Interviewer: The site on this HPt domain-containing protein from an unclassified Duganella mixes greasy helical surface with charged side chains and flexible loops. How does a nanobody cover the first while satisfying the rest? Here are the sequences, each numbered sequentially along its chain.

Target: MATPVDPAFHDRLQVLRDKYAASVPERMAAIRDALVLCQGSLIPSHIEQLHHALHSVAGSAGSFGLAPLGDEARRIEQMVRGVLEAGAPWFGIEAAIHTLLQWADKDFGAGKIAAHD

Starting nanobody: QVQLVESGGGLVQAGGSLRLSCAASGRTLEDRIIGWFRQAPGKEREFVAVVAWILGMTDYAHSVKGRFTISRDNAKNTVYLQMNSLKPEDTAVYYCAVILSIGVDGTSAYWGQGTQVTVSS

Structure prediction before any mutation:
């Protein structure tokens, strides 16, 4: 059963939320860099790096109050997994990542991270 | 949904040590925020320790810093609280919790059932 915690503990957790939100630009950069590798050469090791970067955000962001970011990362992660495991076509993934990066920069750019819910 | 089971509590002499375990089923703890809390009779539940593995961060209540250490075993999906140099004031029911979401309006968590730690003088 999920229940609220007392205010003093909630305040300590807000520090963790703030630190995660501040790390979002670095996490988006990791996704972007992995995409660049895939654009240069679409080989399994590059696709695995992209999957790993997306998986990390998909698995963590919701805990820190950033469920929309985590949900979008999970959607794209599943597309990438399809390429690796099922031979699904690559197209559509670059556009999805560019959309994610634009959205995250708008909402999580250097001046905005602490305000996101 | 996650289920949490604490174990490792008991009676121990002041100055002694105990290691509490928090085993999870249903979901992996790997990317989660895990906390330990305690509640003594007649007092409000208080924070003891928290870890956010994805950030490489831990934090401890001032009263336990240097004596308690949080750790994990991912293969067993278990988080531990090593409690050294125990004092009678550490006597409490200890709970582990998995933080679901840290929201603007509050934080929600799943709680274990608790394990009793009694430190005799």

Designer: All structures and binding outcomes here are computed, and none has been measured. Initially, binder Ile33, Ile54, Leu55 and Ile102 surround target Phe64. Binder Phe37, Phe47 and Ile99 meet target Phe9, and binder Asp59 pairs with target Arg12.

Interviewer: What's the binding outcome of p.Asp59Asn + p.Ile102Leu + p.Ala109Val?

Designer: A predicted reduction. Neutral Asn59 in CDR2 turns the salt bridge with target Arg12 into a hydrogen bond. In CDR3, Leu102 stays against target Leu13 and Phe64 but loses Gln14 and a backbone hydrogen bond to Arg17. Val109 loses its backbone pairing with target Thr3. Thinner polar anchoring may be the cost.

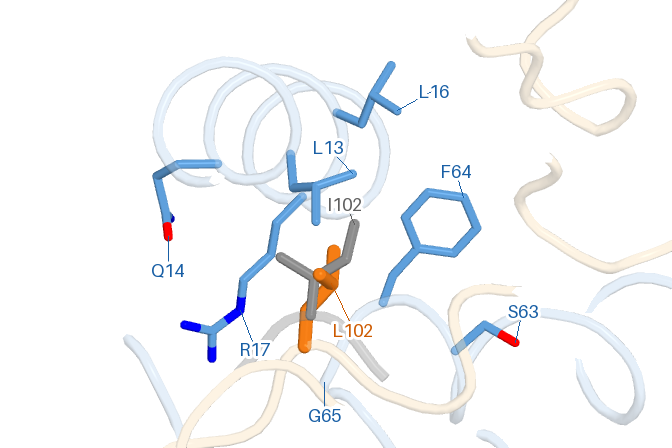
Binder p.Ile102Leu near target Leu13, Arg17 and Phe64, with the old side chain gray, the new one orange and target residues blue. Dashes in these pictures mark polar contacts in a single prediction; the text follows the consensus of the predictions, so the two can differ.

Interviewer: What happens when the binder carries p.Asp31Gly + p.Leu55Pro + p.Ile102Leu + p.Gly106Arg?

Designer: Predicted binding deteriorates sharply, and the mutant has no reliable placement. Binder Leu55 normally lies among target Leu16, Lys19, Tyr20 and Phe64. Proline shortens that reach and constrains the backbone, making it a suspect, though any of the four could contribute.

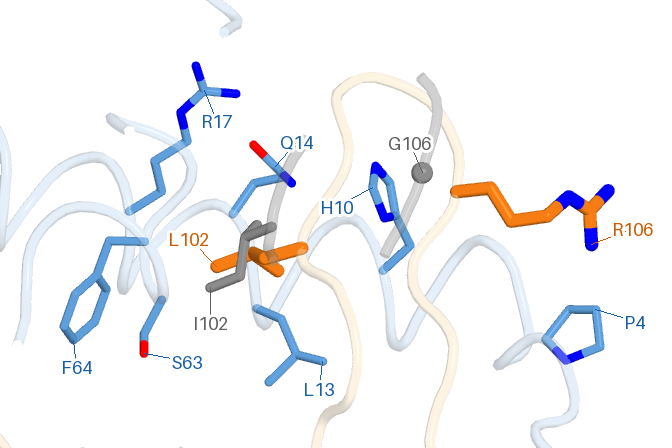
Binder p.Ile102Leu and p.Gly106Arg near target His10, Leu13, Arg17 and Phe64.

Interviewer: Is p.Ile33Leu + p.Ile99Leu + p.Ser101Asp + p.Gly103Ile worth pursuing?

Designer: No, it is predicted to bind far worse, and its position is uncertain. The original isoleucines touch target Phe64 and Phe9 respectively, and leucine branches differently. Added charge at binder 101 or bulk at 103 could also disturb CDR3.

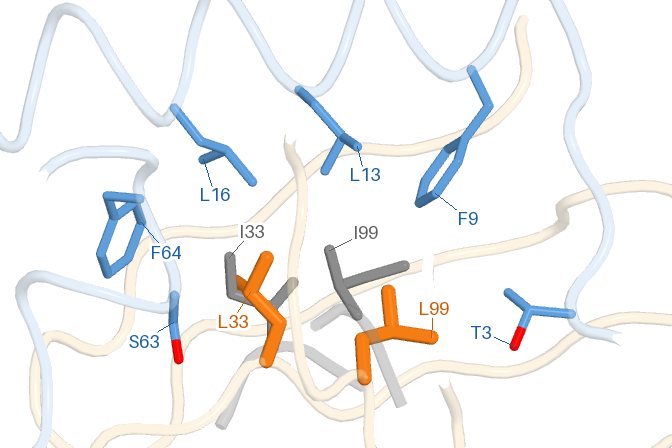
Binder p.Ile33Leu and p.Ile99Leu near target Phe9, Leu13 and Phe64.

Interviewer: How's binding affected by p.Asp31Val + p.Leu100Phe + p.Val104Ile + p.Ala109Gln?

Designer: Very negatively in the prediction, with no dependable docking. Binder Ala109 pairs with the backbone of target Thr3, while the other three original residues only graze the target. Those contacts don't explain so large a loss.

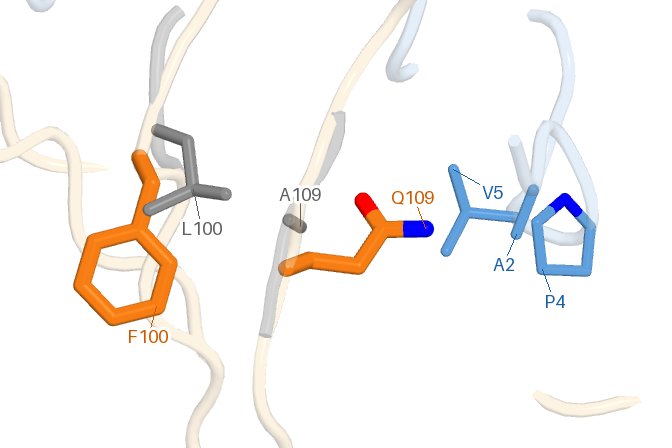
Binder p.Ala109Gln and p.Leu100Phe near target Ala2, Pro4 and Val5.

Interviewer: Does p.Arg32Leu + p.Val104Gly + p.Ser108Val hurt binding?

Designer: No, it is predicted to help, and this becomes the best design so far. Val108 in CDR3 settles against target Ala2, a nonpolar match that serine only brushes. Leu32 remains peripheral, and Gly104 makes no lasting contact. Binder Asp31 gains a backbone hydrogen bond to target Ser63, while binder residues 102 and 103 each lose one. No single change can claim the gain.

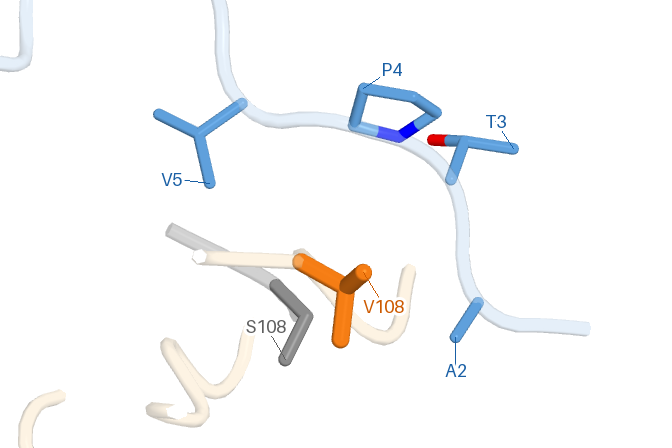
Binder p.Ser108Val beside target Ala2, Thr3, Pro4 and Val5.

Interviewer: Can p.Ile54Leu + p.Asp59Arg + p.Ile99Val out-bind that design?

Designer: No, it falls far short in the prediction, without a trustworthy pose. Arg59 replaces the partner of target Arg12 with a like charge, which may repel it. Leu54 also reshapes a side chain fitted against target Tyr20, Ser60 and Phe64.

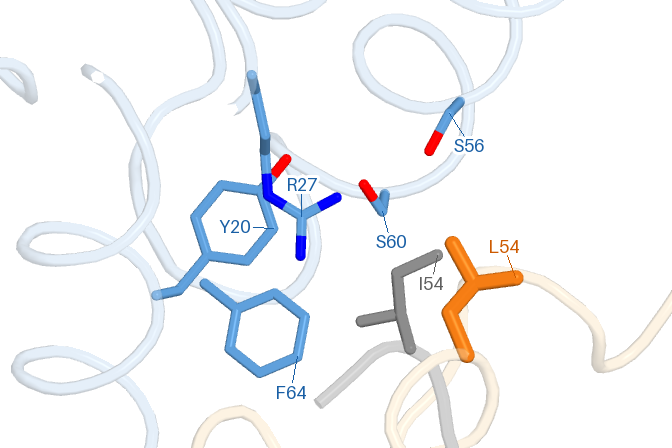
Binder p.Ile54Leu laid onto the earlier design's pose, near target Tyr20, Ser60 and Phe64.

Interviewer: What's the outcome of p.Leu32Ser + p.Ala52Gly + p.Thr107Ser?

Designer: A large predicted reduction, leaving the arrangement unresolved. Glycine removes the binder Ala52 methyl that touches target Leu16 and Phe64, and may loosen CDR2. Binder Thr107 contacts target Leu13 and hydrogen-bonds to Arg17; what serine would retain is unclear.

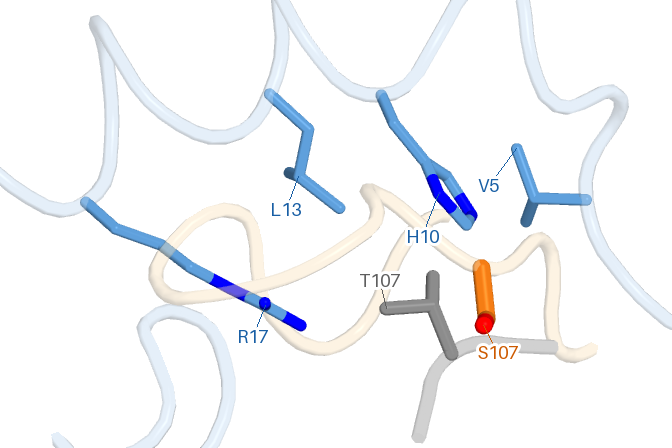
Binder p.Thr107Ser laid onto the earlier design's pose, near target Leu13 and Arg17.

Interviewer: What happens with p.Ala52Gln + p.Leu55Trp + p.Ser101Gly + p.Tyr110Leu?

Designer: Predicted binding deteriorates, and the pose shifts. Gln52 hydrogen-bonds to target Gly59 and Ser63, and Trp55 reaches target Arg27, but both abandon Leu16. Binder Ile54 loses its hold on target Tyr20, Ser60 and Phe64. Gly101 drops hydrogen bonds to target Arg17 and Gly65, and Leu110 leaves target Met1. The bulkier CDR2 may displace existing contacts as it makes new ones.

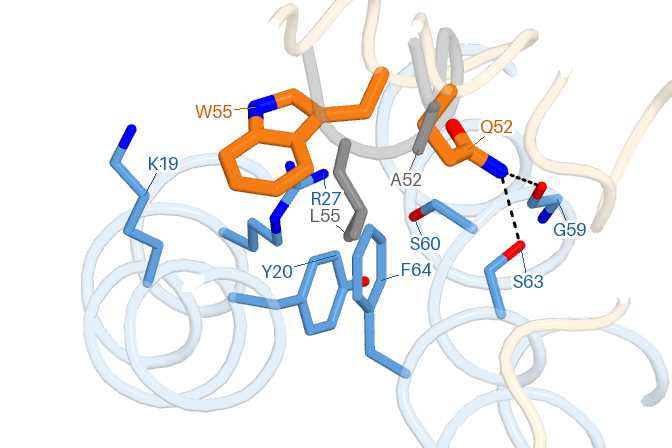
Binder p.Leu55Trp and p.Ala52Gln near target Tyr20, Ser63 and Phe64, with the old binder laid onto the new pose.

Interviewer: Is p.Asp59Val + p.Thr107Gln + p.Tyr110Phe worth pursuing?

Designer: No, its predicted binding is weaker. Val59 rests against target Arg12 and Leu16 but cannot form the salt bridge. Gln107 gives up target Leu13 and Arg17, and Phe110 loses target Met1. The added nonpolar contact apparently fails to compensate.

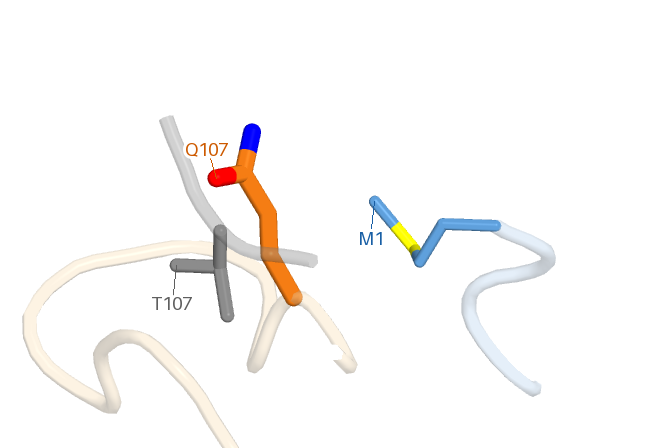
Binder p.Thr107Gln near target Met1, with the old binder laid onto the new pose.

Interviewer: How's binding affected by p.Ile54Thr + p.Gly106Tyr + p.Thr107Phe + p.Tyr110Phe?

Designer: The prediction is strongly negative. Tyr106 gains extensive contact with target Val5, His10, Leu13 and Gln14, while Phe107 moves to target Thr3 and Pro4. But the smaller, polar Thr54 loses target Tyr20 and Phe64. Covering those rings may matter more than extending CDR3's footprint.

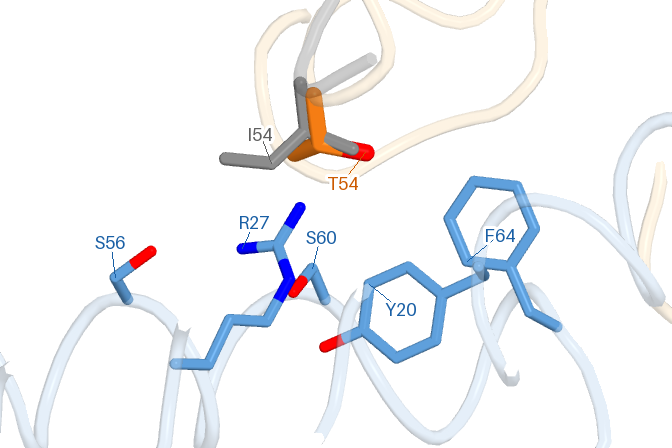
Binder p.Ile54Thr near target Tyr20, Arg27, Ser60 and Phe64.

Interviewer: Does p.Thr58Ile + p.Leu100Val + p.Ser101Val + p.Thr107Ser hurt binding?

Designer: No, it helps in the model and becomes the best design so far. Val101 trades serine's hydrogen bonds for nonpolar contact with target Leu13, Arg17 and Phe64, plus backbone pairing with Ser63 and Gly65. Valine favors an extended backbone, which may suit that pairing. Val100 meets target Ser63, while Ile58 stays clear. Ser107 loses contact, yet its presence here shows that it need not spoil a design.

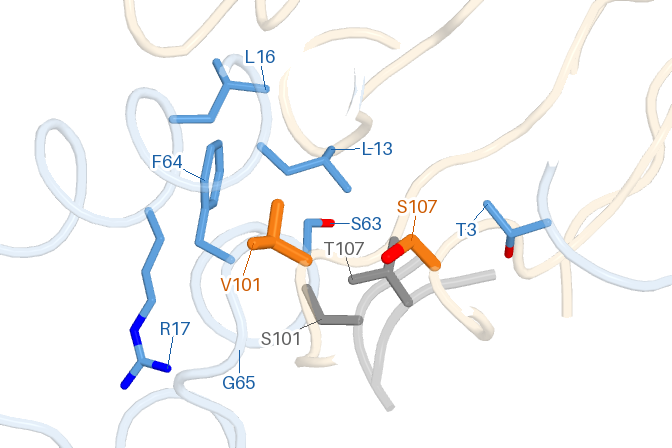
Binder p.Ser101Val and p.Thr107Ser near target Leu13, Arg17, Ser63, Phe64 and Gly65.

Interviewer: Can p.Arg27Leu + p.Ile33Leu + p.Leu55Pro + p.Gly104Lys out-bind it?

Designer: No, the prediction puts it far behind, with no credible orientation. Binder Arg27 in CDR1 hydrogen-bonds to target Gly59 and Ser63, which a leucine side chain cannot do. The changes at binder 33 and 55 again alter the cluster around target Phe64.

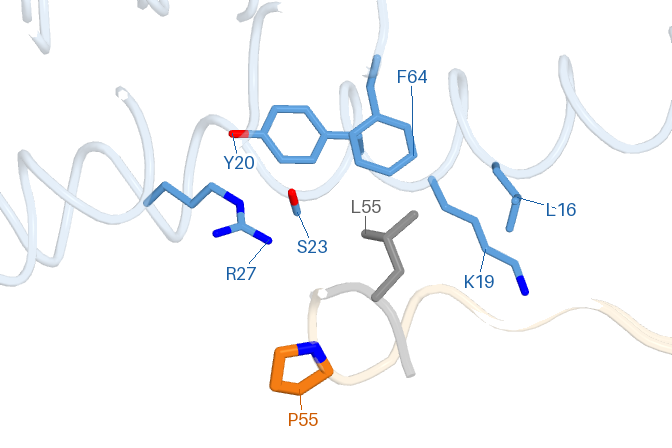
Binder p.Leu55Pro near target Leu16, Lys19, Tyr20 and Phe64.

Interviewer: What's the outcome of p.Thr28Ser + p.Met57Glu + p.Ile99Ala?

Designer: A predicted improvement, making it the best design so far. Glu57 in CDR2 keeps methionine's contact with target Leu16 and Lys19, loses Val15, and adds a salt bridge to Lys19. Its carbon stem and charged tip plausibly suit this boundary. Ala99 touches target Phe9 and Leu13 despite shrinking, and binder Val50 joins it at Phe9. Ser28 stays off the interface. The credit cannot be divided.

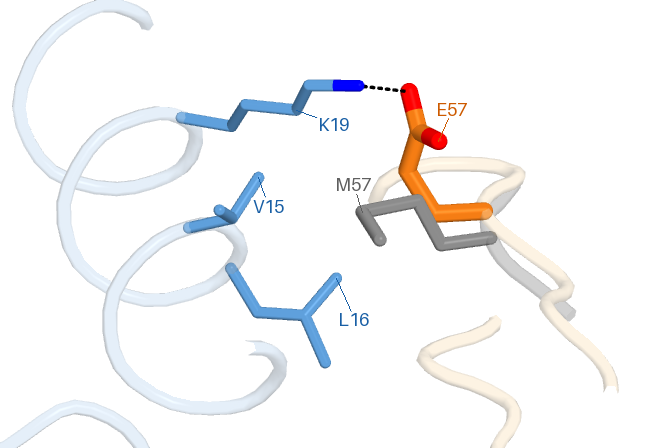
Binder p.Met57Glu beside target Val15, Leu16 and Lys19.

Interviewer: What happens with p.Arg27Lys + p.Ile33Asn + p.Ile54Val?

Designer: Predicted binding drops steeply. Lys27 keeps the charge but loses arginine's hydrogen bonds to target Gly59 and Ser63. Polar Asn33 retains target Phe64 but loses Leu13 and Ser63. Val54 preserves isoleucine's partners, so the contacts point more toward the CDR1 changes.

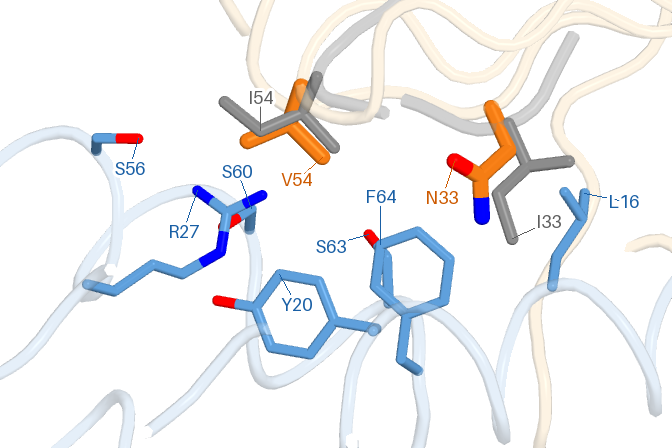
Binder p.Ile54Val and p.Ile33Asn near target Tyr20, Ser63 and Phe64.

Interviewer: Is p.Arg27Ser + p.Leu55Asn + p.Gly104Leu worth pursuing?

Designer: No, it is expected to bind far worse, and no convincing complex emerges. Ser27 probably lacks arginine's reach, and Asn55 brings an amide to the greasy patch around target Leu16 and Phe64. Leu104 adds bulk where glycine only skims the target.

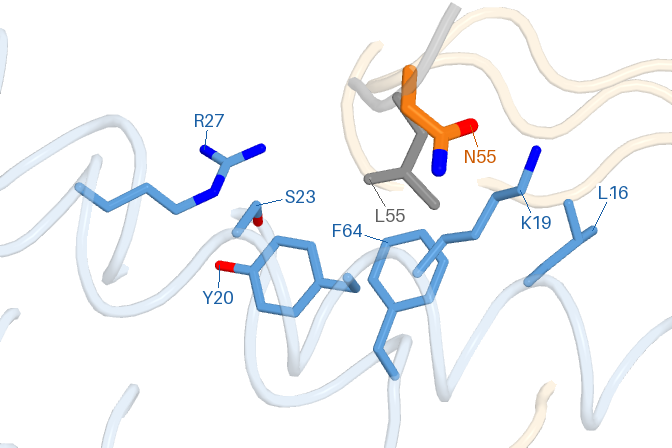
Binder p.Leu55Asn near target Leu16, Lys19, Tyr20 and Phe64.

Interviewer: How's binding affected by p.Leu55Thr + p.Ala99Asp + p.Asp105Thr?

Designer: Severely for the worse, by prediction, with the placement in doubt. Thr55 offers less nonpolar surface, Asp99 could bury a charge against target Phe9 and Leu13, and Thr105 replaces the aspartate that hydrogen-bonds to target His10.

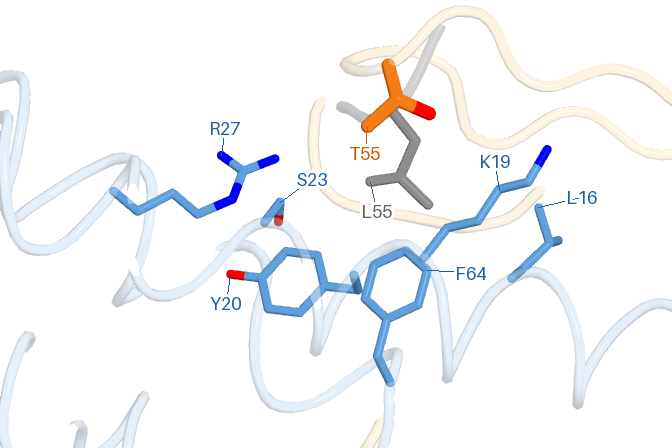
Binder p.Leu55Thr laid onto the earlier design's pose, near target Leu16, Tyr20 and Phe64.

Interviewer: Which design comes out best overall?

Designer: The one carrying p.Thr28Ser + p.Arg32Leu + p.Met57Glu + p.Thr58Ile + p.Ile99Ala + p.Leu100Val + p.Ser101Val + p.Val104Gly + p.Thr107Ser + p.Ser108Val. It is predicted to bind far better than the start, with a confidently modelled interface.

Its sequence: QVQLVESGGGLVQAGGSLRLSCAASGRSLEDLIIGWFRQAPGKEREFVAVVAWILGEIDYAHSVKGRFTISRDNAKNTVYLQMNSLKPEDTAVYYCAVAVVIGGDGSVAYWGQGTQVTVSS

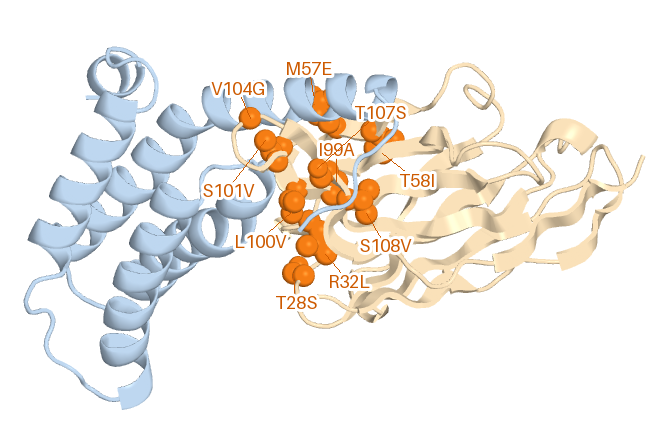
The whole final complex, with the target pale blue, the binder pale orange and side chains that differ from the start as orange spheres.

Interviewer: What does this target want from a binder?

Designer: The predictions favor moderately sized nonpolar side chains around target Phe64, Leu16 and Tyr20: binder Ile33, Ala52, Ile54 and Leu55, joined by Val101 with its backbone pairing. Target Phe9 is covered by binder Phe37, Phe47, Val50 and a small Ala99. Around these patches, they favor binder acids at 57 and 59 facing target Lys19 and Arg12, binder Arg27 reaching target Gly59 and Ser63, and binder Asp105 meeting target His10.

Because the changes come in groups, each preference is an inference. Still, the predictions argue against polar residues or proline in the nonpolar patches, extra bulk at binder 52 and 55, removing the acid at 59, and replacing the binder's Arg27, even with lysine.